Biochemist: The target is a DUF6082 family protein from Streptomyces.

Target sequence: MKTAHATLILAAVGAIGVGLSHRHHRQQLDLQAVAMHQAWLQEAVNSPKLQELWATAQGELSAEEHVDLWQANRVIAFLCAKFRVGLLTKDSLRVQARHVMKVPVGRRYWEIFGAFREEEATDSVTRRFNAIMNDEYAAVSGSDALAA

Starting minibinder: SDDEEDAGLTFEEKYAKMRRKLLKDLLKVVKKMLKKVKAGDTKKELRKSIRKEYRPLSEYIPPSYVFGMLQKSPEQLEKIFKKDIKIIKELLA

Predicted complex (target, then binder):
Amino acid sequence: MKTAHATLILAAVGAIGVGLSHRHHRQQLDLQAVAMHQAWLQEAVNSPKLQELWATAQGELSAEEHVDLWQANRVIAFLCAKFRVGLLTKDSLRVQARHVMKVPVGRRYWEIFGAFREEEATDSVTRRFNAIMNDEYAAVSGSDALAA
Amino acid sequence: SDDEEDAGLTFEEKYAKMRRKLLKDLLKVVKKMLKKVKAGDTKKELRKSIRKEYRPLSEYIPPSYVFGMLQKSPEQLEKIFKKDIKIIKELLA
């Protein structure tokens, strides 16, 4: 059995095995879409040819910073995708956003690209996602000051 | 039946189709941007076009890639778009 294929199929089937109701069937379809988007982001990070493409306009970021921030982007895009399809509630997203902002590269990502993500948002769900991320970015920054 | 997709395509086949469409869409955007640069569009006009044309792809491309383009002169953008077209064509080959 092909290990990569079996792993991806089993992950999707495992999620489905719980959801035999109408709602769980729709969750299966949503999970597959999220998995496909994540597979692309993984390829975009790991493919030398795609890395070459992204680097043509990179400019100011070092190669190391680019990789770190791209990994943060992958995590944050995953949260956004799950929120968009209803796999995260507002409250559960807030907990995850807090964890992201406690990690230094997550804070640096939002510091550099948060405003750009807000500018690019075209729908209310994405704007709500960004608002929650902003809230937790600000909260962790204040908490860091107190903890010092 | 609830879904005929299972009969036709595996996850990997669906991914390959999505990947190819994405790369073709990206190629189309970059080619359009190269035309605008060669037509002599100003830096201000090019920045507006970059935001507009790349927006549908925003969840699939790194923000740093688009952000970097917004900081380039028209001369730098022409070189970037030409190189991008070559790279994307190699990815599609």
């Amino acid at each position: 059995m092909k290990t990569a294929h079996a792993t991806l199929i089993l992950a999707a089937v495992g999620a489905i095995g719980v959801g035999l109701s109408h709602r769980h069937h729709r969750q299966q379809l949503d999970l597959q879409a999220v998995a496909m988007h994540q597979a692309w982001l993984q390829e975009a990070v790991n493919s030398p040819k795609l890395q070459e493409l992204w680097a043509t306009a990179q400019g100011e970021l070092s190669a190391e910073e680019h990789v770190d921030l791209w990994q943060a982007n992958r995590v944050i895009a995953f949260l956004c995708a799950k929120f968009r399809v209803g796999l995260l509630t507002k409250d559960s997203l807030r907990v995850q956003a807090r964890h992201v902002m406690k990690v230094p590269v997550g804070r640096r990502y939002w510091e550099i690209f948060g405003a750009f993500r807000e500018e690019e948002a075209t729908d209310s769900v994405t704007r709500r996602f960004n608002a929650i991320m902003n809230d937790e970015y600000a909260a962790v920054s204040g908490s860091d000051a107190l903890a010092a | 039946s609830d879904d005929e997709e299972d009969a036709g395509l595996t996850f990997e086949e669906k991914y390959a189709k999505m990947r190819r469409k994405l790369l073709k869409d990206l190629l189309k955007v970059v080619k359009k941007m190269l035309k605008k640069v060669k037509a002599g569009d100003t830096k201000k006009e090019l920045r507006k076009s970059i935001r507009k044309e790349y927006r549908p792809l925003s969840e699939y491309i790194p923000p740093s890639y688009v952000f970097g383009m917004l900081q380039k002169s028209p001369e730098q953008l022409e070189k970037i778009f030409k190189k991008d077209i070559k790279i994307i064509k190699e990815l599609l080959a």

Structural biologist: Every structure and binding effect we discuss is a computed prediction, and none is measured.

Biochemist: What is the expected effect of mutating the binder's phenylalanine 11 to tyrosine?

Structural biologist: Essentially none is expected, so the starting design remains our reference. In binder helix 2, Phe11 packs against the target's Ala35 and Met36. Tyrosine lies against Gln32 and Met36 and hydrogen bonds to the backbone of Ala35 and Met36, with no apparent net benefit.

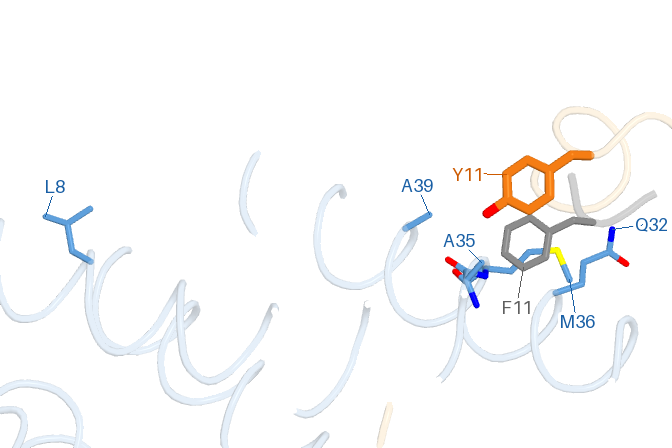
Phenylalanine 11 (gray, old) to tyrosine (orange, new), with target residues in blue, including Gln32, Ala35 and Met36. Here and below, any dashes link polar atoms that lie close in one sampled model; the text goes by what most predictions agree on, which may be fewer bonds.

Biochemist: Is the candidate with methionine 69 to glutamate a stronger or weaker binder?

Structural biologist: Stronger, by prediction, and it becomes the reference. Either side chain in helix 4 only grazes the target's Ala57, so the effect may be indirect. Elsewhere, binder Leu23, Tyr65 and Leu70 gain packing against target Trp40, Leu53 and Phe116, respectively.

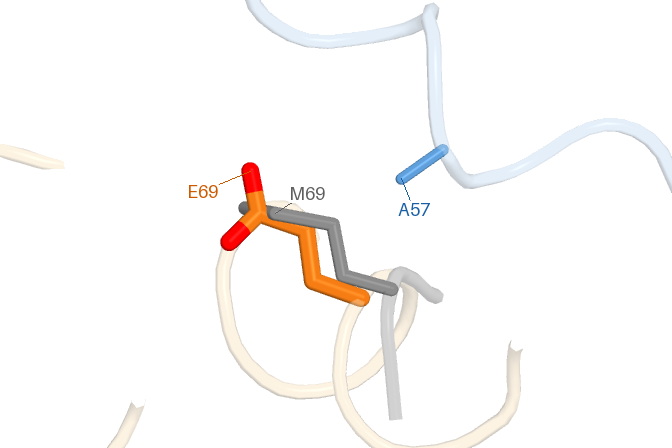
Methionine 69 to glutamate, with target Ala57.

Biochemist: If we swap arginine 19 to tyrosine, does the binder hold on any differently?

Structural biologist: Not really; predicted binding is unchanged and we keep arginine. Both residues pack from helix 2 against the target's Trp40 and Glu43. Tyrosine gives up the salt bridge to Glu43, which suggests that this charge pair is dispensable.

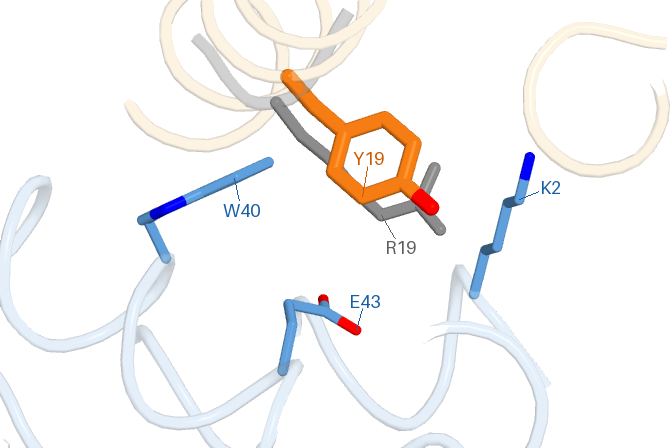
Arginine 19 to tyrosine, with target Trp40 and Glu43.

Biochemist: Following arginine 55 to glutamate, how does the binder compare with the reference?

Structural biologist: It is predicted to bind worse, so arginine stays. Arg55 in helix 3 rests on the target's Thr122, whereas glutamate finds no lasting contact, and binder Pro63 loses target Tyr109. A negative charge probably sits poorly near the target's acidic Glu119 and Glu120.

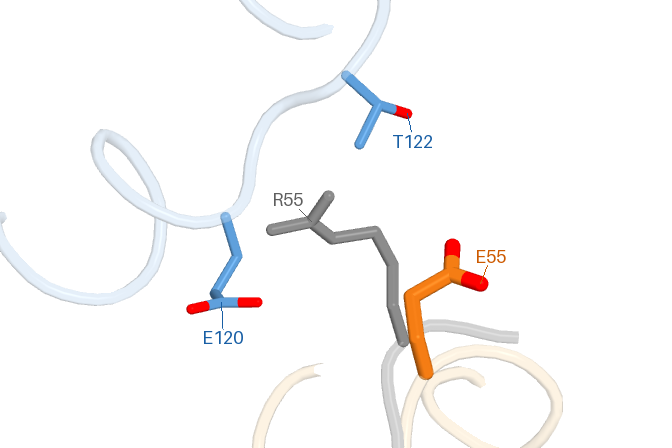
Arginine 55 to glutamate, with target Glu120 and Thr122.

Biochemist: Does combining threonine 42 to asparagine, tyrosine 60 to lysine and glutamate 69 to leucine improve or worsen binding?

Structural biologist: It worsens predicted binding, and all are dropped. In a binder loop, Tyr60 packs against the target's His37 and Trp40; lysine retains only the backbone hydrogen bond to Trp40. Leu69 settles against target Ala57, and position 42 has no stable contact either way. Losing the ring may matter, but its effect is not isolated.

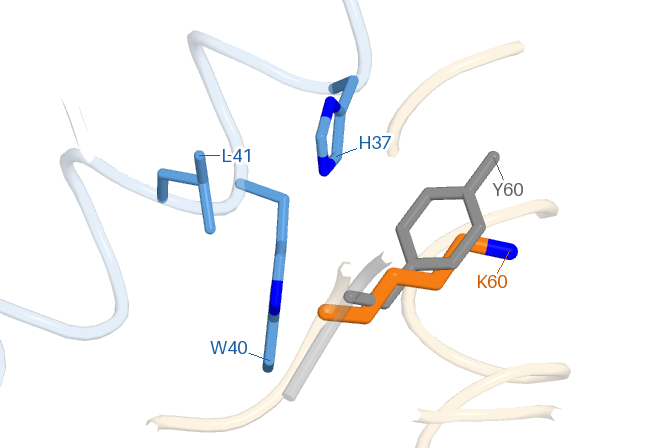
Tyrosine 60 to lysine, with target His37, Trp40 and Leu41.

Biochemist: What should we expect from tyrosine 15 to tryptophan?

Structural biologist: No real change in predicted binding, so tyrosine stays. From helix 2 it packs against the target's Ala39 and Trp40 and hydrogen bonds to Glu43. Tryptophan loses that bond but covers all of those residues plus Met36, perhaps an even trade.

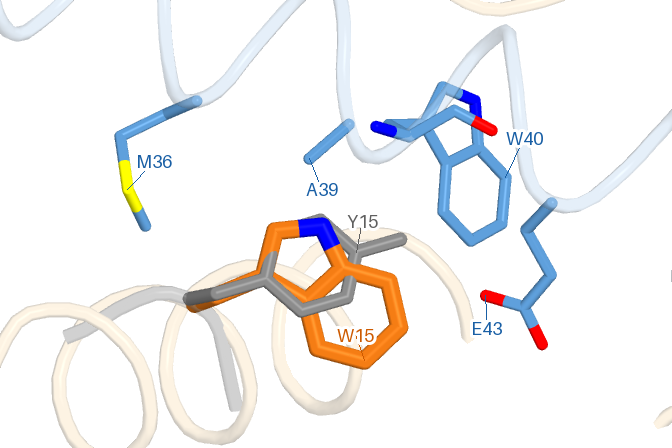
Tyrosine 15 to tryptophan, with target Met36, Ala39, Trp40 and Glu43.

Biochemist: Is a candidate with tyrosine 15 to alanine, arginine 55 to methionine and glutamate 69 to tyrosine stronger or weaker?

Structural biologist: Weaker in the prediction, so the reference stands. Ala15 gives up the tyrosine's contacts and just brushes the target's Met36. Met55 packs against target Glu120 and Thr122, and Tyr69 against Ala57. The lost ring or the lost positive charge could be responsible, but we cannot separate the mutations.

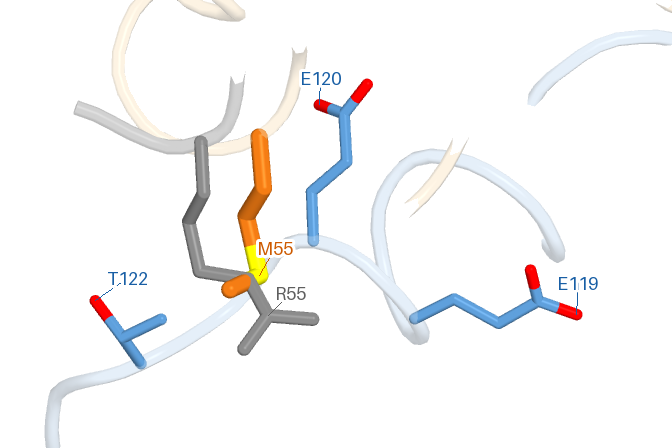
Arginine 55 to methionine, with target Glu119, Glu120 and Thr122.

Biochemist: With phenylalanine 11 to tryptophan, leucine 22 to isoleucine and valine 66 to isoleucine, does the binder's grip change?

Structural biologist: Yes, it is predicted to loosen, and none is kept. Trp11 lies against the target's Met36 and Ala39 instead of Ala35 and Met36. Ile22 still meets target Trp40, and Ile66 still meets Phe116. Such similar contacts leave the loss unexplained.

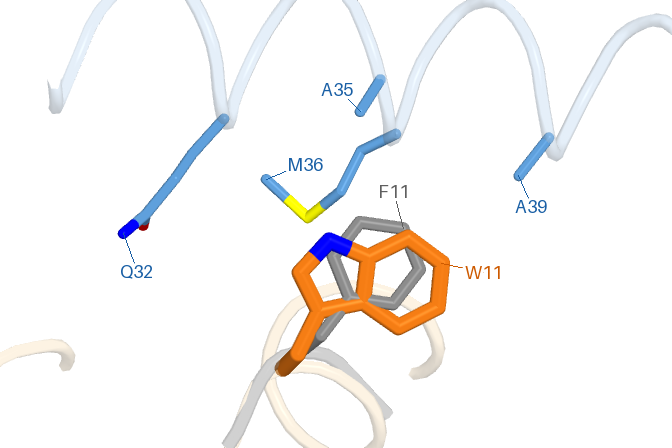
Phenylalanine 11 to tryptophan, with the old binder overlaid on the new pose and target Gln32, Ala35, Met36 and Ala39.

Biochemist: After tyrosine 65 to tryptophan, how does binding compare?

Structural biologist: It is computed to be worse, so tyrosine remains. Both rings pack from helix 4 against the target's Leu53 and Trp54, and tryptophan adds hydrogen bonds to Thr56 and the Leu53 backbone. Those gains don't account for the result; the larger ring may fit awkwardly.

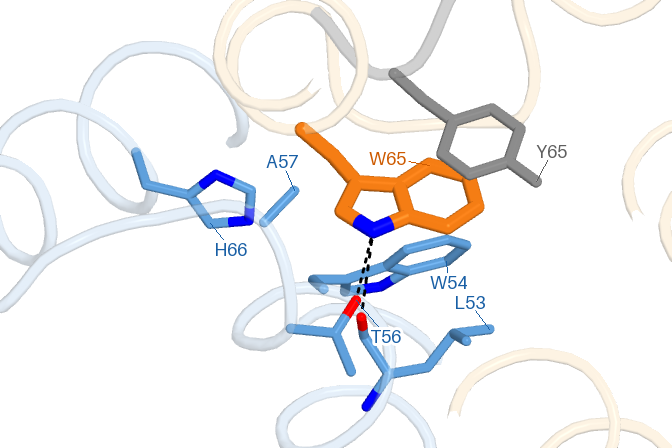
Tyrosine 65 to tryptophan, with target Leu53, Trp54, Thr56 and Ala57.

Biochemist: Does aspartate 3 to leucine improve or worsen binding?

Structural biologist: Neither; the prediction is neutral and we keep aspartate. Asp3 in helix 1 skims the target's His25 and Leu29, while leucine packs against His25. A hydrophobic contact at this fringe seems to add little.

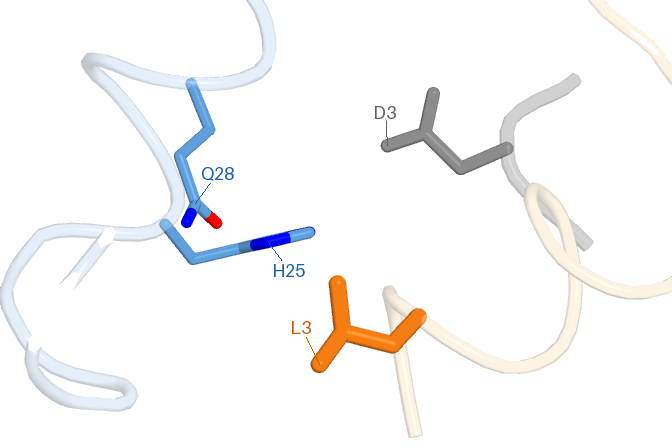
Aspartate 3 to leucine, with the old binder overlaid on the new pose and target His25 and Gln28.

Biochemist: What is the expected effect of lysine 72 to glycine?

Structural biologist: It is expected to diminish binding greatly, so lysine stays. Lys72, in a loop, packs against the target's Ala57 and hydrogen bonds to its backbone. Glycine does neither. Binder Pro63 also loses target Tyr109 and Phe113, and binder Val66 loses Phe116, suggesting that a more flexible loop unsettles neighboring helix 4.

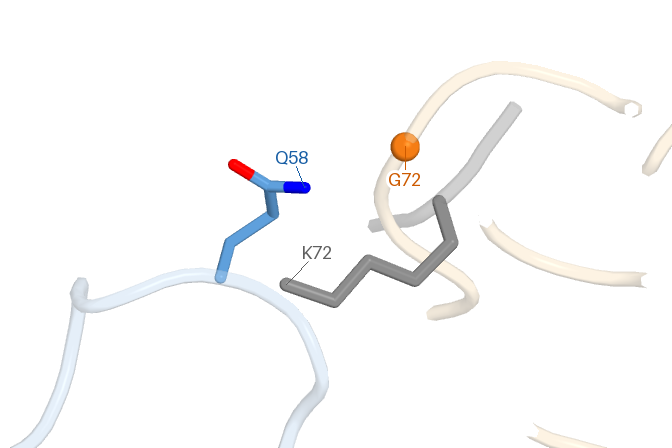
Lysine 72 to glycine, with the old binder overlaid on the new pose and target Gln58.

Biochemist: Are we stronger or weaker with methionine 18 to glutamine, glutamate 69 to alanine and lysine 83 to serine?

Structural biologist: About on par in the prediction, so the reference is unchanged. Gln18 preserves packing against the target's Met36, and Ala69 grazes Ala57 as glutamate does. Ser83 in helix 5 loses most of lysine's contact with target Thr56. These positions look tolerant, though effects could cancel.

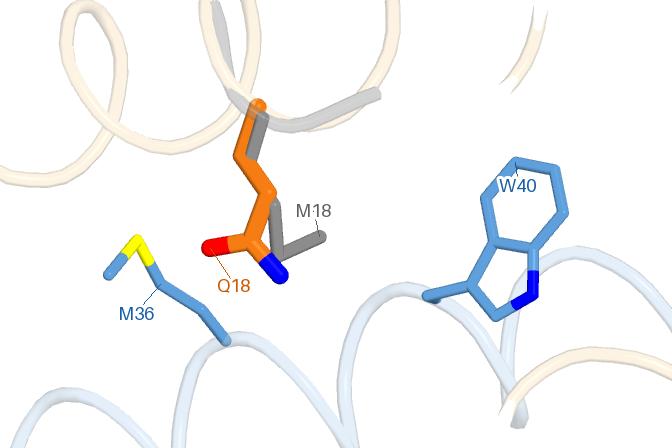
Methionine 18 to glutamine, with target Met36 and Trp40.

Biochemist: If we swap phenylalanine 67 to methionine, does the binder hold on differently?

Structural biologist: Yes, it is predicted to hold on better, and this becomes the reference. Both side chains pack from helix 4 against the target's Phe113 and Phe116. Flexible methionine may fit those rings more comfortably. The contacts alone don't show why, since some are even lost, including binder Leu70 against Phe116.

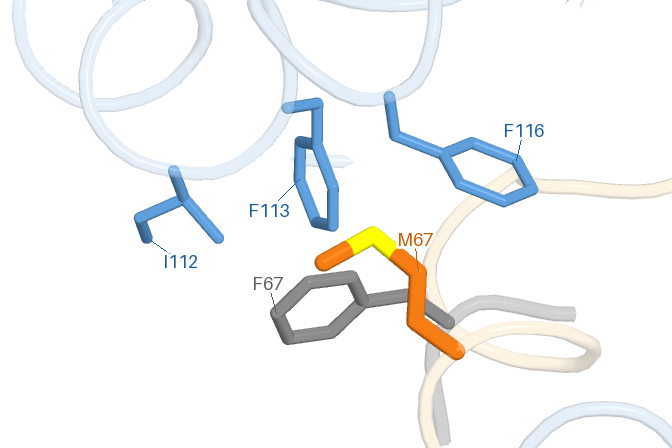
Phenylalanine 67 to methionine, with target Ile112, Phe113 and Phe116.

Biochemist: Following tyrosine 15 to leucine, glutamate 59 to glutamine and lysine 72 to arginine, how does the candidate compare?

Structural biologist: It is modelled to bind comparably, and none is carried forward. Leu15 retains only the target's Ala39. In the loop, Gln59 keeps its backbone hydrogen bond to target His37 and replaces the salt bridge to Arg84 with a hydrogen bond. Arg72 only skims target Ala57 through Gly59, so lysine's particular contacts appear nonessential, and glycine's problem may indeed be flexibility.

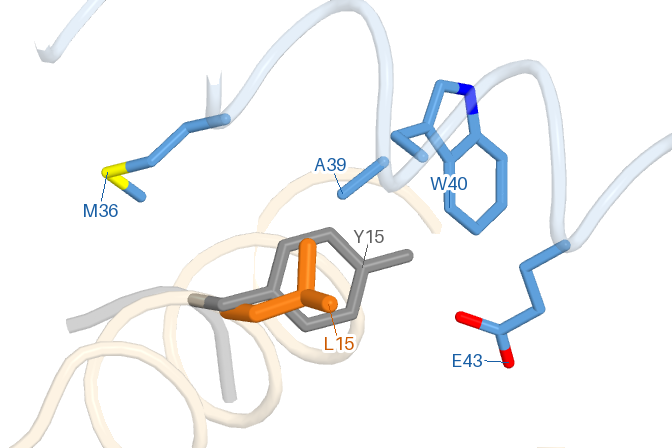
Tyrosine 15 to leucine, with target Met36, Ala39, Trp40 and Glu43.

Biochemist: Can you tell me whether lysine 83 to glutamate helps or hurts binding?

Structural biologist: It looks neutral in the prediction, and lysine stays. Glutamate loses the packing against the target's Thr56 and comes near the like-charged Glu52. Solvent exposure may soften that repulsion.

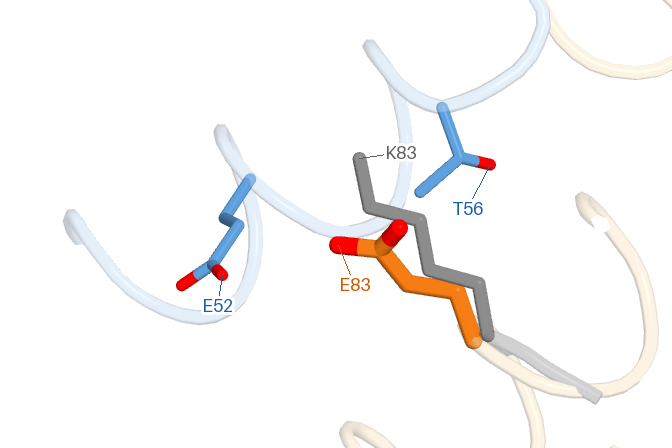
Lysine 83 to glutamate, with target Glu52 and Thr56.

Biochemist: What do you expect from aspartate 84 to glutamate?

Structural biologist: No appreciable effect on predicted binding, so aspartate stays. Both pack from helix 5 against the target's Leu53 and Thr56. The longer side chain loses the hydrogen bond to Thr56, apparently at little cost.

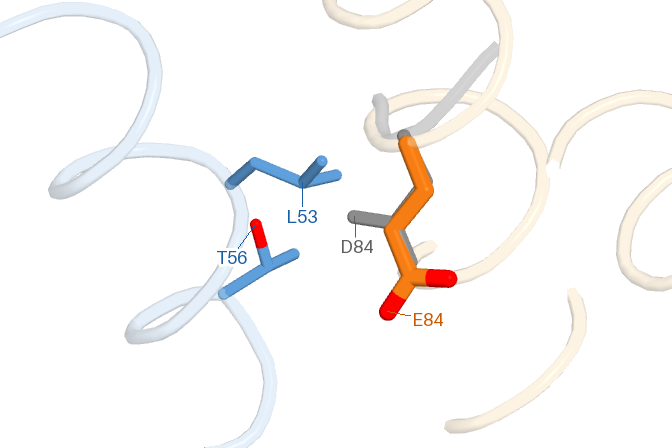
Aspartate 84 to glutamate, with target Leu53 and Thr56.

Biochemist: Does serine 64 to proline make a stronger or weaker binder?

Structural biologist: A weaker one, by prediction, so we keep serine. Near the start of helix 4, Ser64 packs against the target's Phe113, and its backbone hydrogen bonds to Gln58. Proline adds packing against target Trp70 but loses that bond. Its missing amide hydrogen, or its rigidity directly after binder Pro62 and Pro63, could be the cause.

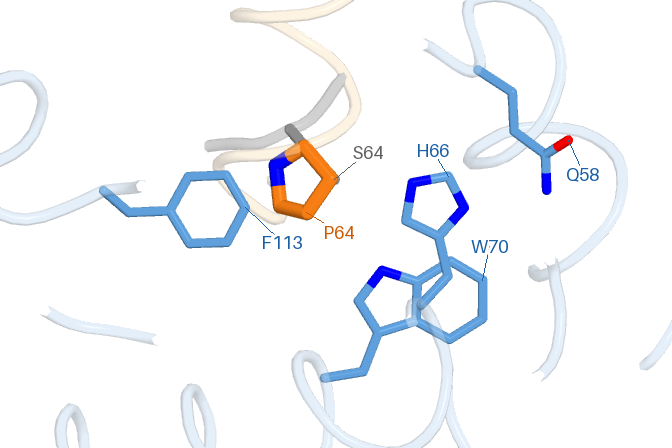
Serine 64 to proline, with target Gln58, Trp70 and Phe113.

Biochemist: With glutamate 5 to aspartate, tyrosine 60 to histidine and glutamate 69 to alanine, is the hold any different?

Structural biologist: Yes, the predicted hold is better, making this the reference. His60 keeps the packing and backbone hydrogen bond with the target's Trp40 but no longer packs against His37. Position 5 has no lasting contact before or after, and Ala69 still just brushes target Ala57. Binder Tyr15 and Tyr65 gain contacts with target Met36 and Ala57, respectively, while Lys72 loses its hydrogen bond. No single mutation can take the credit.

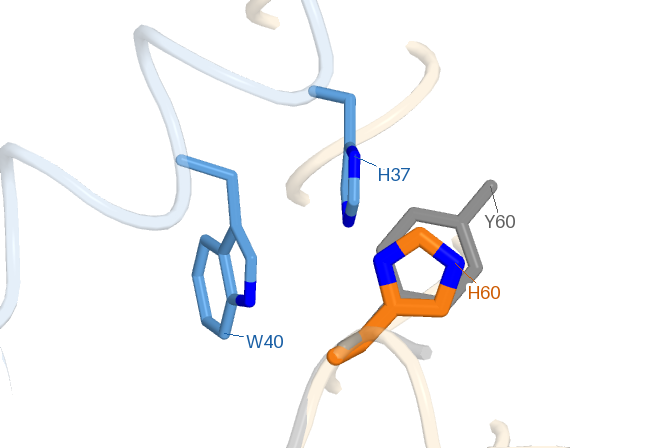
Tyrosine 60 to histidine, with target His37 and Trp40.

Biochemist: Which design is best overall?

Structural biologist: That last candidate, with a confidently modelled interface and far better predicted binding than the start. It carries glutamate 5 to aspartate, tyrosine 60 to histidine, phenylalanine 67 to methionine and methionine 69 to alanine.

Final sequence: SDDEDDAGLTFEEKYAKMRRKLLKDLLKVVKKMLKKVKAGDTKKELRKSIRKEYRPLSEHIPPSYVMGALQKSPEQLEKIFKKDIKIIKELLA

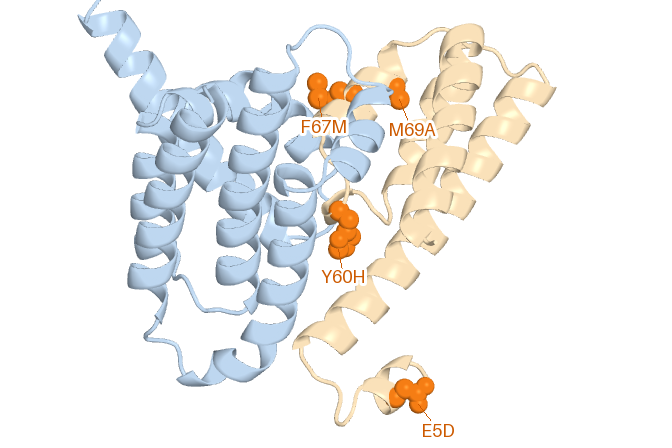
The final complex, with the target pale blue, the binder pale orange and side chains that differ from the start as orange spheres.

Biochemist: So what does this target want from a binder?

Structural biologist: The predictions favor broad hydrophobic coverage. Binder Phe11, Tyr15, Leu22 and Leu23 cover the target's surface around Met36 and Trp40, with some freedom among bulky residues at 11 and 15. A ring at 60 also meets Trp40. Binder Ile61, Pro62 and Tyr65 cover target Trp54, while Pro63, Val66 and preferably methionine at 67 sit against the patch formed by Phe113 and Phe116. Helix 5 places Ile87 and Ile88 against target Leu53.

Among polar residues, the predictions favor serine at binder position 64, lysine or arginine at 72, and arginines at 51 and 55 facing the target's Glu119 and Glu120, although 51 is never varied. The best designs have glutamate or alanine at 69, and the charges at 19 and 83 look negotiable. The predictions argue against glutamate at 55, proline at 64, tryptophan at 65 and, above all, glycine at 72.